The target is an RHS repeat domain-containing protein from Escherichia coli.

Target sequence: MGRKTAYEYNDEGDIWHVALPGGYSLYYDYNDAGQLTRLTLPGDQVWQWDYDDKGSMVCLTDPQGRKQQFSYCAQGDLLARIMPGGATWRWSHDAPGNRERSRNAAFLY

Starting nanobody, numbered sequentially along the chain, as is the target: QVQLQESGGGLVQAGGSLRLSCAASGRTFNILTMGWFRQAPGTEREFVAAIYPISDFTYYADSVKGRFTISIDKAKNTVYLQMNSLKPEDTAVYYCAAQDPTRGPKGYDYWGQGTQVTVSS

All structures and outcomes here are computational predictions, and none comes from an experiment.

## Variant 1: Y52R, F57L

Introducing Y52R and F57L into CDR2 is computed to be strongly unfavorable. In the starting nanobody, Tyr52 packs against target Leu26 and Leu39 and hydrogen-bonds to Tyr28, while Phe57 covers target Leu20, Leu26, Leu41 and Pro42. The variant cannot be placed reliably, perhaps because a charge and a smaller side chain suit this greasy surface poorly.

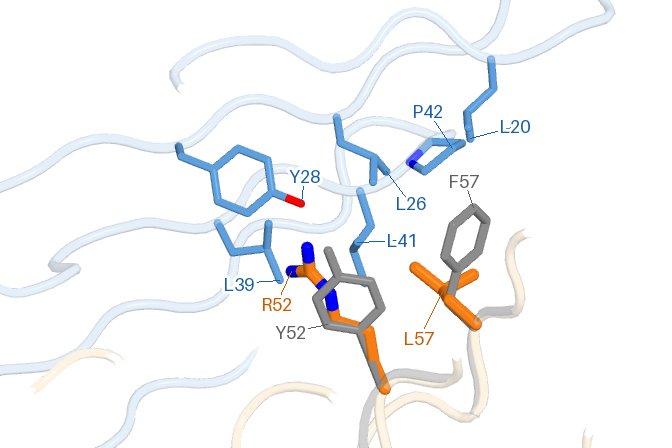
Y52R and F57L overlaid on the baseline pose near target Leu26, Leu39 and Leu41, with old side chains gray, new ones orange and target residues blue. Throughout, dashed lines are the polar contacts of just the one model drawn; the description keeps to bonds found in a majority of the models.

## Variant 2: N30P, L32Y, G104R

Together, N30P and L32Y in CDR1 and G104R in CDR3 are computed to be strongly unfavorable. The binder's Asn30 and Gly104 only graze the target, but its Leu32 rests on target Leu36 and Trp49. No dependable pose emerges; crowding by tyrosine or altered loop flexibility could be responsible.

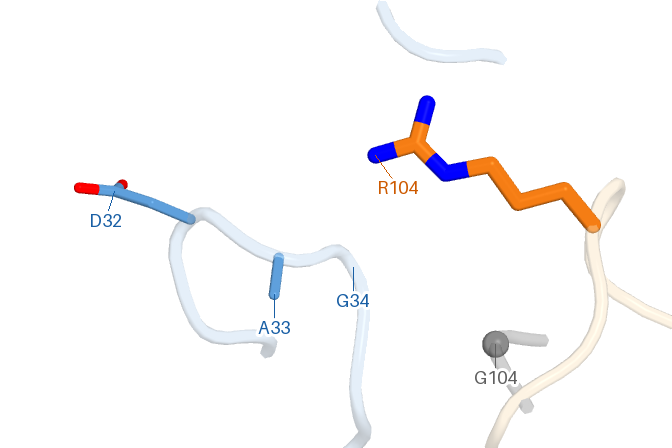
G104R overlaid on the baseline pose beside target Asp32, Ala33 and Gly34.

## Variant 3: N30D, Y52I

The pair N30D and Y52I is computed to be strongly favorable and becomes the baseline. The pose shifts, and binder residue 30 exchanges a faint contact with target Met57 for a backbone hydrogen bond with Tyr109, which binder Ile54 now also touches. Ile52 retains target Leu39 but gives up Leu26 and the bond to Tyr28. The compact side chain may let CDR2 settle better, although neither mutation is tested alone.

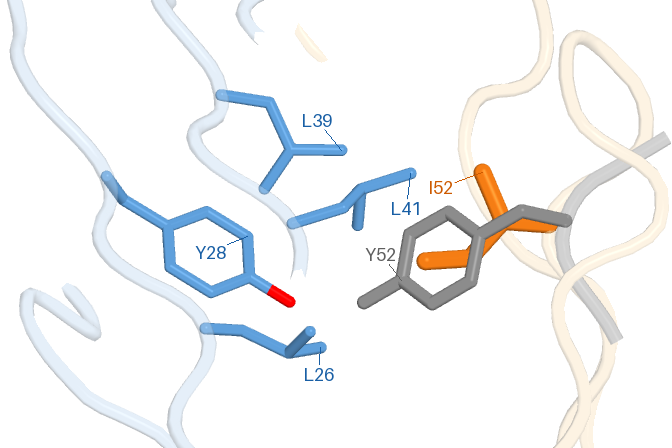
Y52I among target Leu26, Tyr28, Leu39 and Leu41.

## Variant 4: R27H, F57V, R103I

For R27H, F57V and R103I, the computed effect is strongly unfavorable. The nanobody adopts another pose, in which its residues 27 and 103 lose their already marginal contacts. Val57 meets target Gln45 instead of the leucine patch, suggesting that valine is too small to anchor CDR2 there.

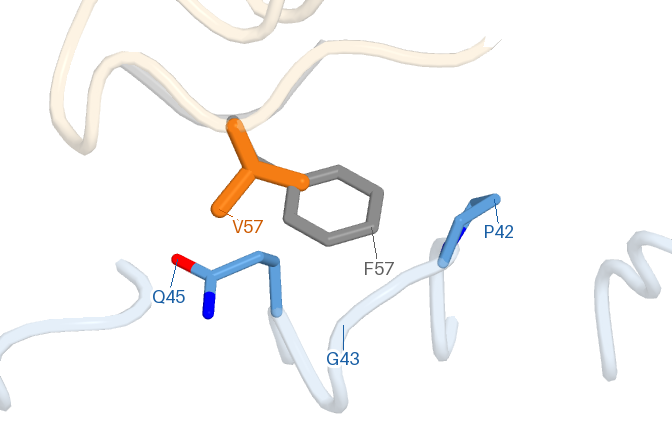
F57V near target Pro42, Gly43 and Gln45, with the baseline binder overlaid on the new pose.

## Variant 5: P53R, T102S, Y108N

Combining P53R, T102S and Y108N is computed to be unfavorable. Binder Ser102 preserves the contact with target Tyr51 and adds a backbone hydrogen bond with Gln35, but Arg53 finds no lasting partner. Asn108 forfeits the tyrosine's packing and hydrogen bond with target Tyr7, a plausible cost, and contacts with target Tyr30, Leu36 and Tyr109 lapse elsewhere.

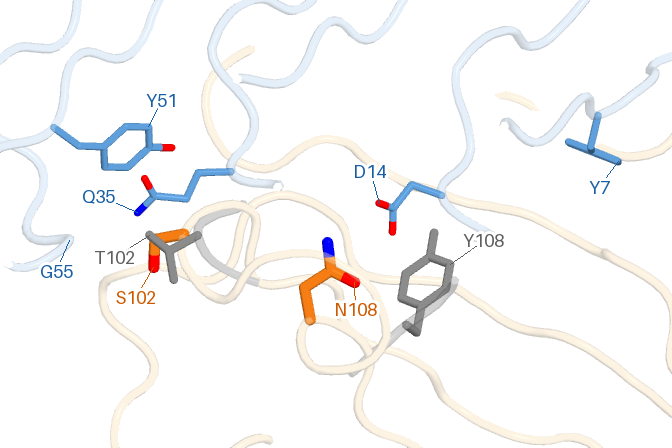
T102S and Y108N with target Tyr7, Gln35 and Tyr51.

## Variant 6: P53K, F57A, R103W

With P53K, F57A and R103W, the computed outcome is strongly unfavorable. No reliable complex is modelled. Binder Pro53 and Arg103 make only slight contacts in the baseline, so removing the Phe57 ring from the target's leucines is the likeliest explanation.

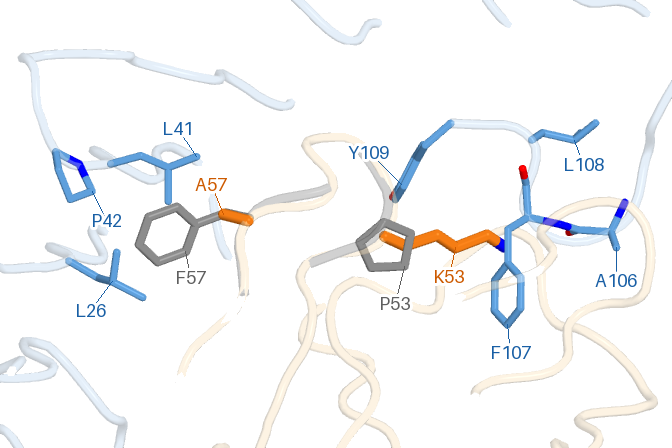
F57A and P53K overlaid on the baseline pose near target Leu26, Leu41, Phe107 and Tyr109.

## Variant 7: S55A, D100S, P105L

The mutations S55A, D100S and P105L are computed to be favorable, and all enter the baseline. Binder Ala55 lies against target Trp47 as serine did, and residue 100 remains out of steady contact. In CDR3, Leu105 keeps proline's backbone bond with target Ile15 and its packing against Tyr30, while adding nonpolar contacts with Ile15, Tyr28 and Leu36. It also gains a backbone hydrogen bond with target Asp14, plausibly through the amide hydrogen that proline lacks. These additions probably explain much of the gain.

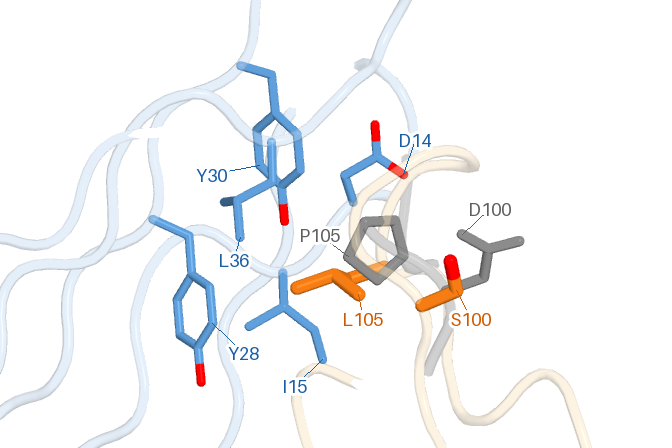
P105L and D100S with target Asp14, Ile15, Tyr28, Tyr30 and Leu36.

## Variant 8: F57L, Y59V, G104I

Applying F57L, Y59V and G104I is computed to be strongly unfavorable. Binder Leu57 reaches only Leu20 of the target patch, and Val59 merely brushes target Thr5 and Leu20, where tyrosine packed. Ile104 gains target Tyr28 and Tyr30 but loses glycine's backbone bond with Gly34. The smaller CDR2 side chains appear unable to span the surface the rings covered.

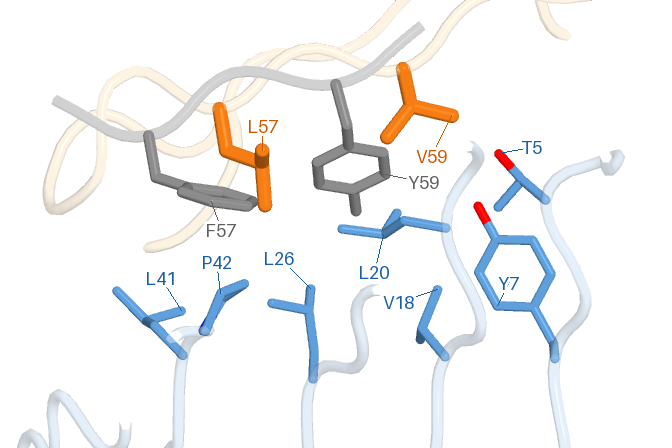
F57L and Y59V against target Thr5, Leu20, Leu26 and Leu41.

## Variant 9: I52Y, A55S

Restoring two starting residues through I52Y and A55S is computed to be unfavorable. Binder Tyr52 recovers its bond to target Tyr28 and touches Leu26, Leu39 and Leu41. However, Ser55 loosens from target Trp47, and binder Ile54 and Tyr59 lose target Leu60 and Thr5, respectively. Richer contacts at one position may come at its neighbors' expense.

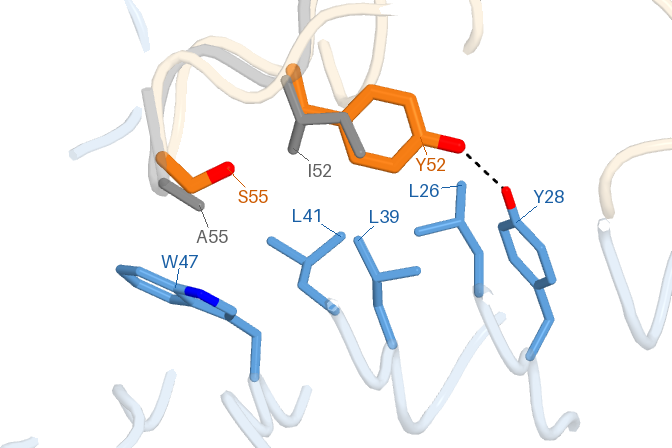
I52Y and A55S near target Tyr28, Leu39, Leu41 and Trp47.

## Variant 10: L32Y, F57G, L105T

The set L32Y, F57G and L105T is computed to be strongly unfavorable. It alters a hydrophobic contact in every CDR, and the resulting pose is uncertain. Glycine offers the target's leucines no side chain, and threonine is shorter and more polar than the leucine beside target Tyr28 and Tyr30; the individual costs cannot be separated.

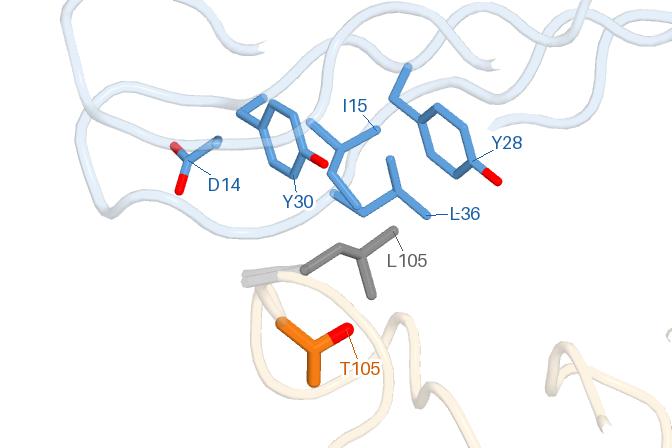
L105T beside target Ile15, Tyr28, Tyr30 and Leu36.

## Variant 11: L32G, A55I, R103S

Here L32G, A55I and R103S are computed to be strongly unfavorable. Binder Gly32 abandons target Leu36 and Trp49, while Ser103, like arginine, only skims Gly34. Ile55 extends to target Leu41 and Trp49, but the pose shifts and binder Phe29, Ile52 and Ile54 each lose a contact. Both the missing leucine and the added bulk could contribute.

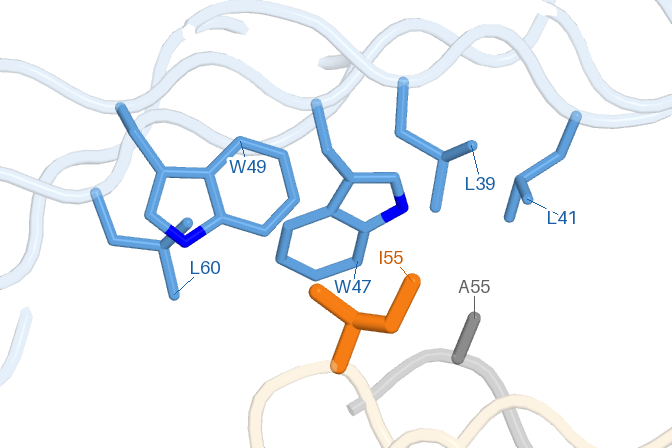
A55I among target Leu41, Trp47 and Trp49.

## Variant 12: F29V, I54Y, F57I

A variant carrying F29V, I54Y and F57I is computed to be strongly unfavorable. In the baseline, binder Phe29 lies against target Tyr72 and Leu78, and Ile54 against Trp47, Trp49 and Leu60. All three replacements remain largely hydrophobic, yet no trustworthy pose results, suggesting that shape matters too.

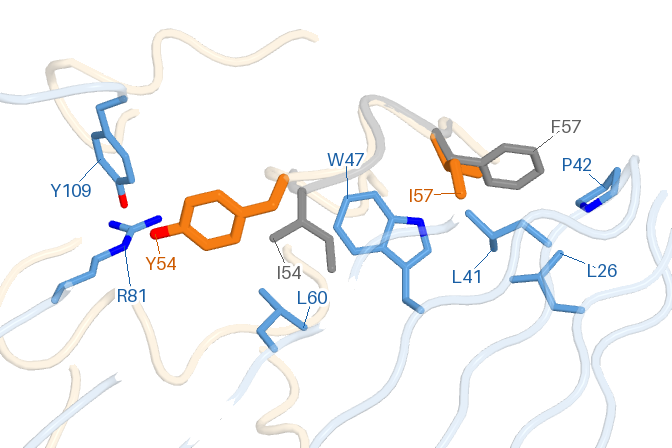
I54Y and F57I overlaid on the baseline pose near target Leu26, Leu41, Trp47 and Leu60.

## Variant 13: I52F, A55F

The computed result of I52F and A55F is strongly unfavorable. Binder Phe52 contacts target Leu26 instead of Leu39, while Phe55 spreads over Leu39, Leu41 and Trp47. Between them, binder Ile54 loses target Trp49 and Leu60, as though two extra rings overcrowd CDR2.

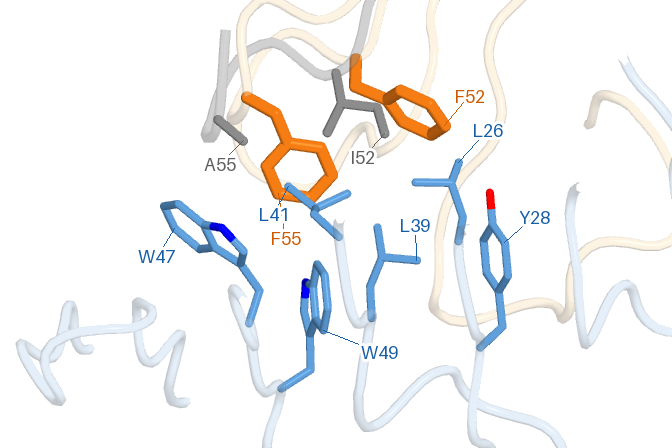
A55F and I52F near target Leu26, Leu39, Leu41 and Trp47.

## Variant 14: F29M, P101A, G104N

Taken together, F29M, P101A and G104N are computed to be unfavorable. Binder Met29 leaves target Tyr72 and Leu78, while Ala101 and Asn104 lose the backbone bonds with target Leu36 and Gly34, respectively. A new contact between binder Ile72 and target Leu108 apparently fails to compensate.

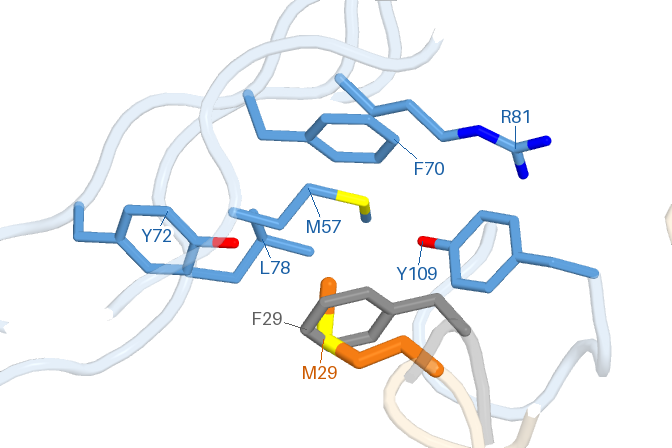
F29M near target Phe70, Tyr72, Leu78 and Tyr109.

## Variant 15: T28V, S100D, P101L

The combination of T28V, S100D and P101L is computed to be favorable and is carried forward. Binder Val28 packs against target Ala106 and Phe107, where threonine had no steady contact; swapping a hydroxyl for a methyl suits these nonpolar partners. The restored Asp100 has no stable partner, and Leu101 touches the target only lightly, losing the backbone bond with Leu36. Binder Gly104 also loses its bond, but Tyr59 and Tyr108 both gain hydrogen bonds to target Tyr7, so the benefit may be partly indirect.

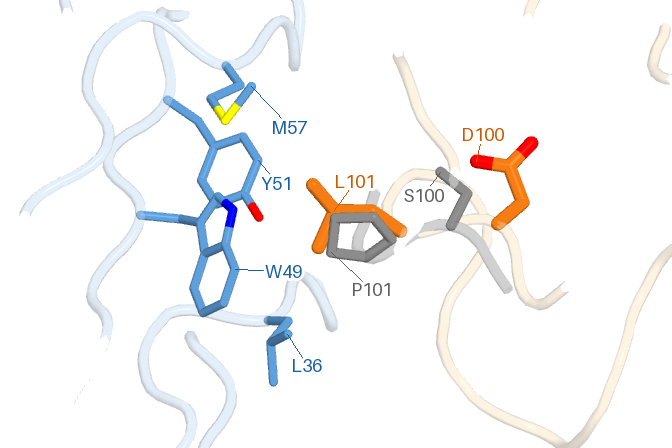
P101L and S100D near target Leu36, Trp49 and Tyr51.

## Variant 16: V28W, A55H, Q99F

Substituting V28W, A55H and Q99F is computed to be strongly unfavorable. Rings replace the small binder residues facing target Phe107 and Trp47, as well as a glutamine that grazes Ile15. The model yields no reliable pose, possibly because of crowding.

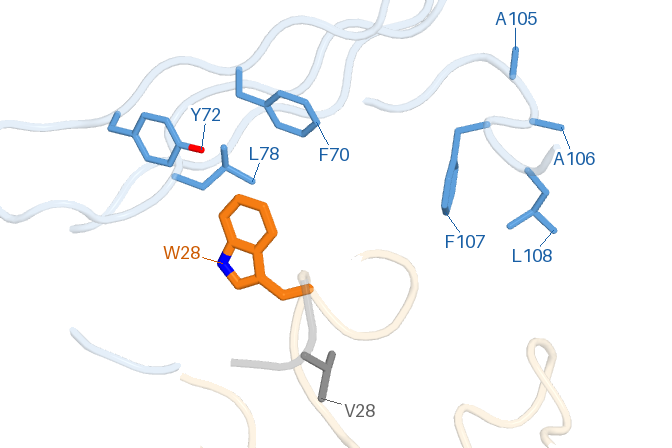
V28W overlaid on the baseline pose near target Leu78, Ala106 and Phe107.

## What the predictions favor

Variant 15 is the best design, computed to be strongly favorable relative to the start and modelled with a confident interface. It carries T28V, N30D, Y52I, S55A, P101L and P105L.

Final sequence: QVQLQESGGGLVQAGGSLRLSCAASGRVFDILTMGWFRQAPGTEREFVAAIIPIADFTYYADSVKGRFTISIDKAKNTVYLQMNSLKPEDTAVYYCAAQDLTRGLKGYDYWGQGTQVTVSS

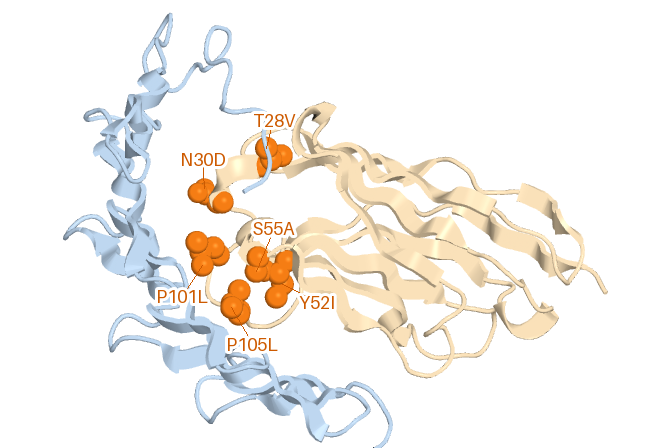
The final complex, with the target pale blue, the binder pale orange and side chains that differ from the start as orange spheres.

The predictions favor hydrophobic side chains of well-matched size, though mutations are always tested in groups and individual roles remain inferences. In CDR2, they favor Phe57 over target Leu20, Leu26, Leu41 and Pro42, with aliphatic Ile52 against Leu39, Ile54 against Trp47 and Trp49, and a small Ala55 beside Trp47. In CDR1, Val28 suits target Ala106 and Phe107, Phe29 covers Met57, Phe70 and Leu78, and Leu32 meets Leu36 and Trp49.

In CDR3, Leu105 combines packing against target Ile15, Tyr28, Tyr30 and Leu36 with backbone hydrogen bonds, while neighboring Lys106 forms a salt bridge with target Asp14. Tyrosines at binder positions 59 and 108 supply both a ring and a hydrogen bond to target Tyr7.

The predictions argue against shrinking the binder's Phe57 or Phe29, replacing its Leu32 with glycine or tyrosine, enlarging its Ala55, or placing a ring or charge at its position 52. Extra contacts at one position are a poor guide when neighboring residues lose theirs.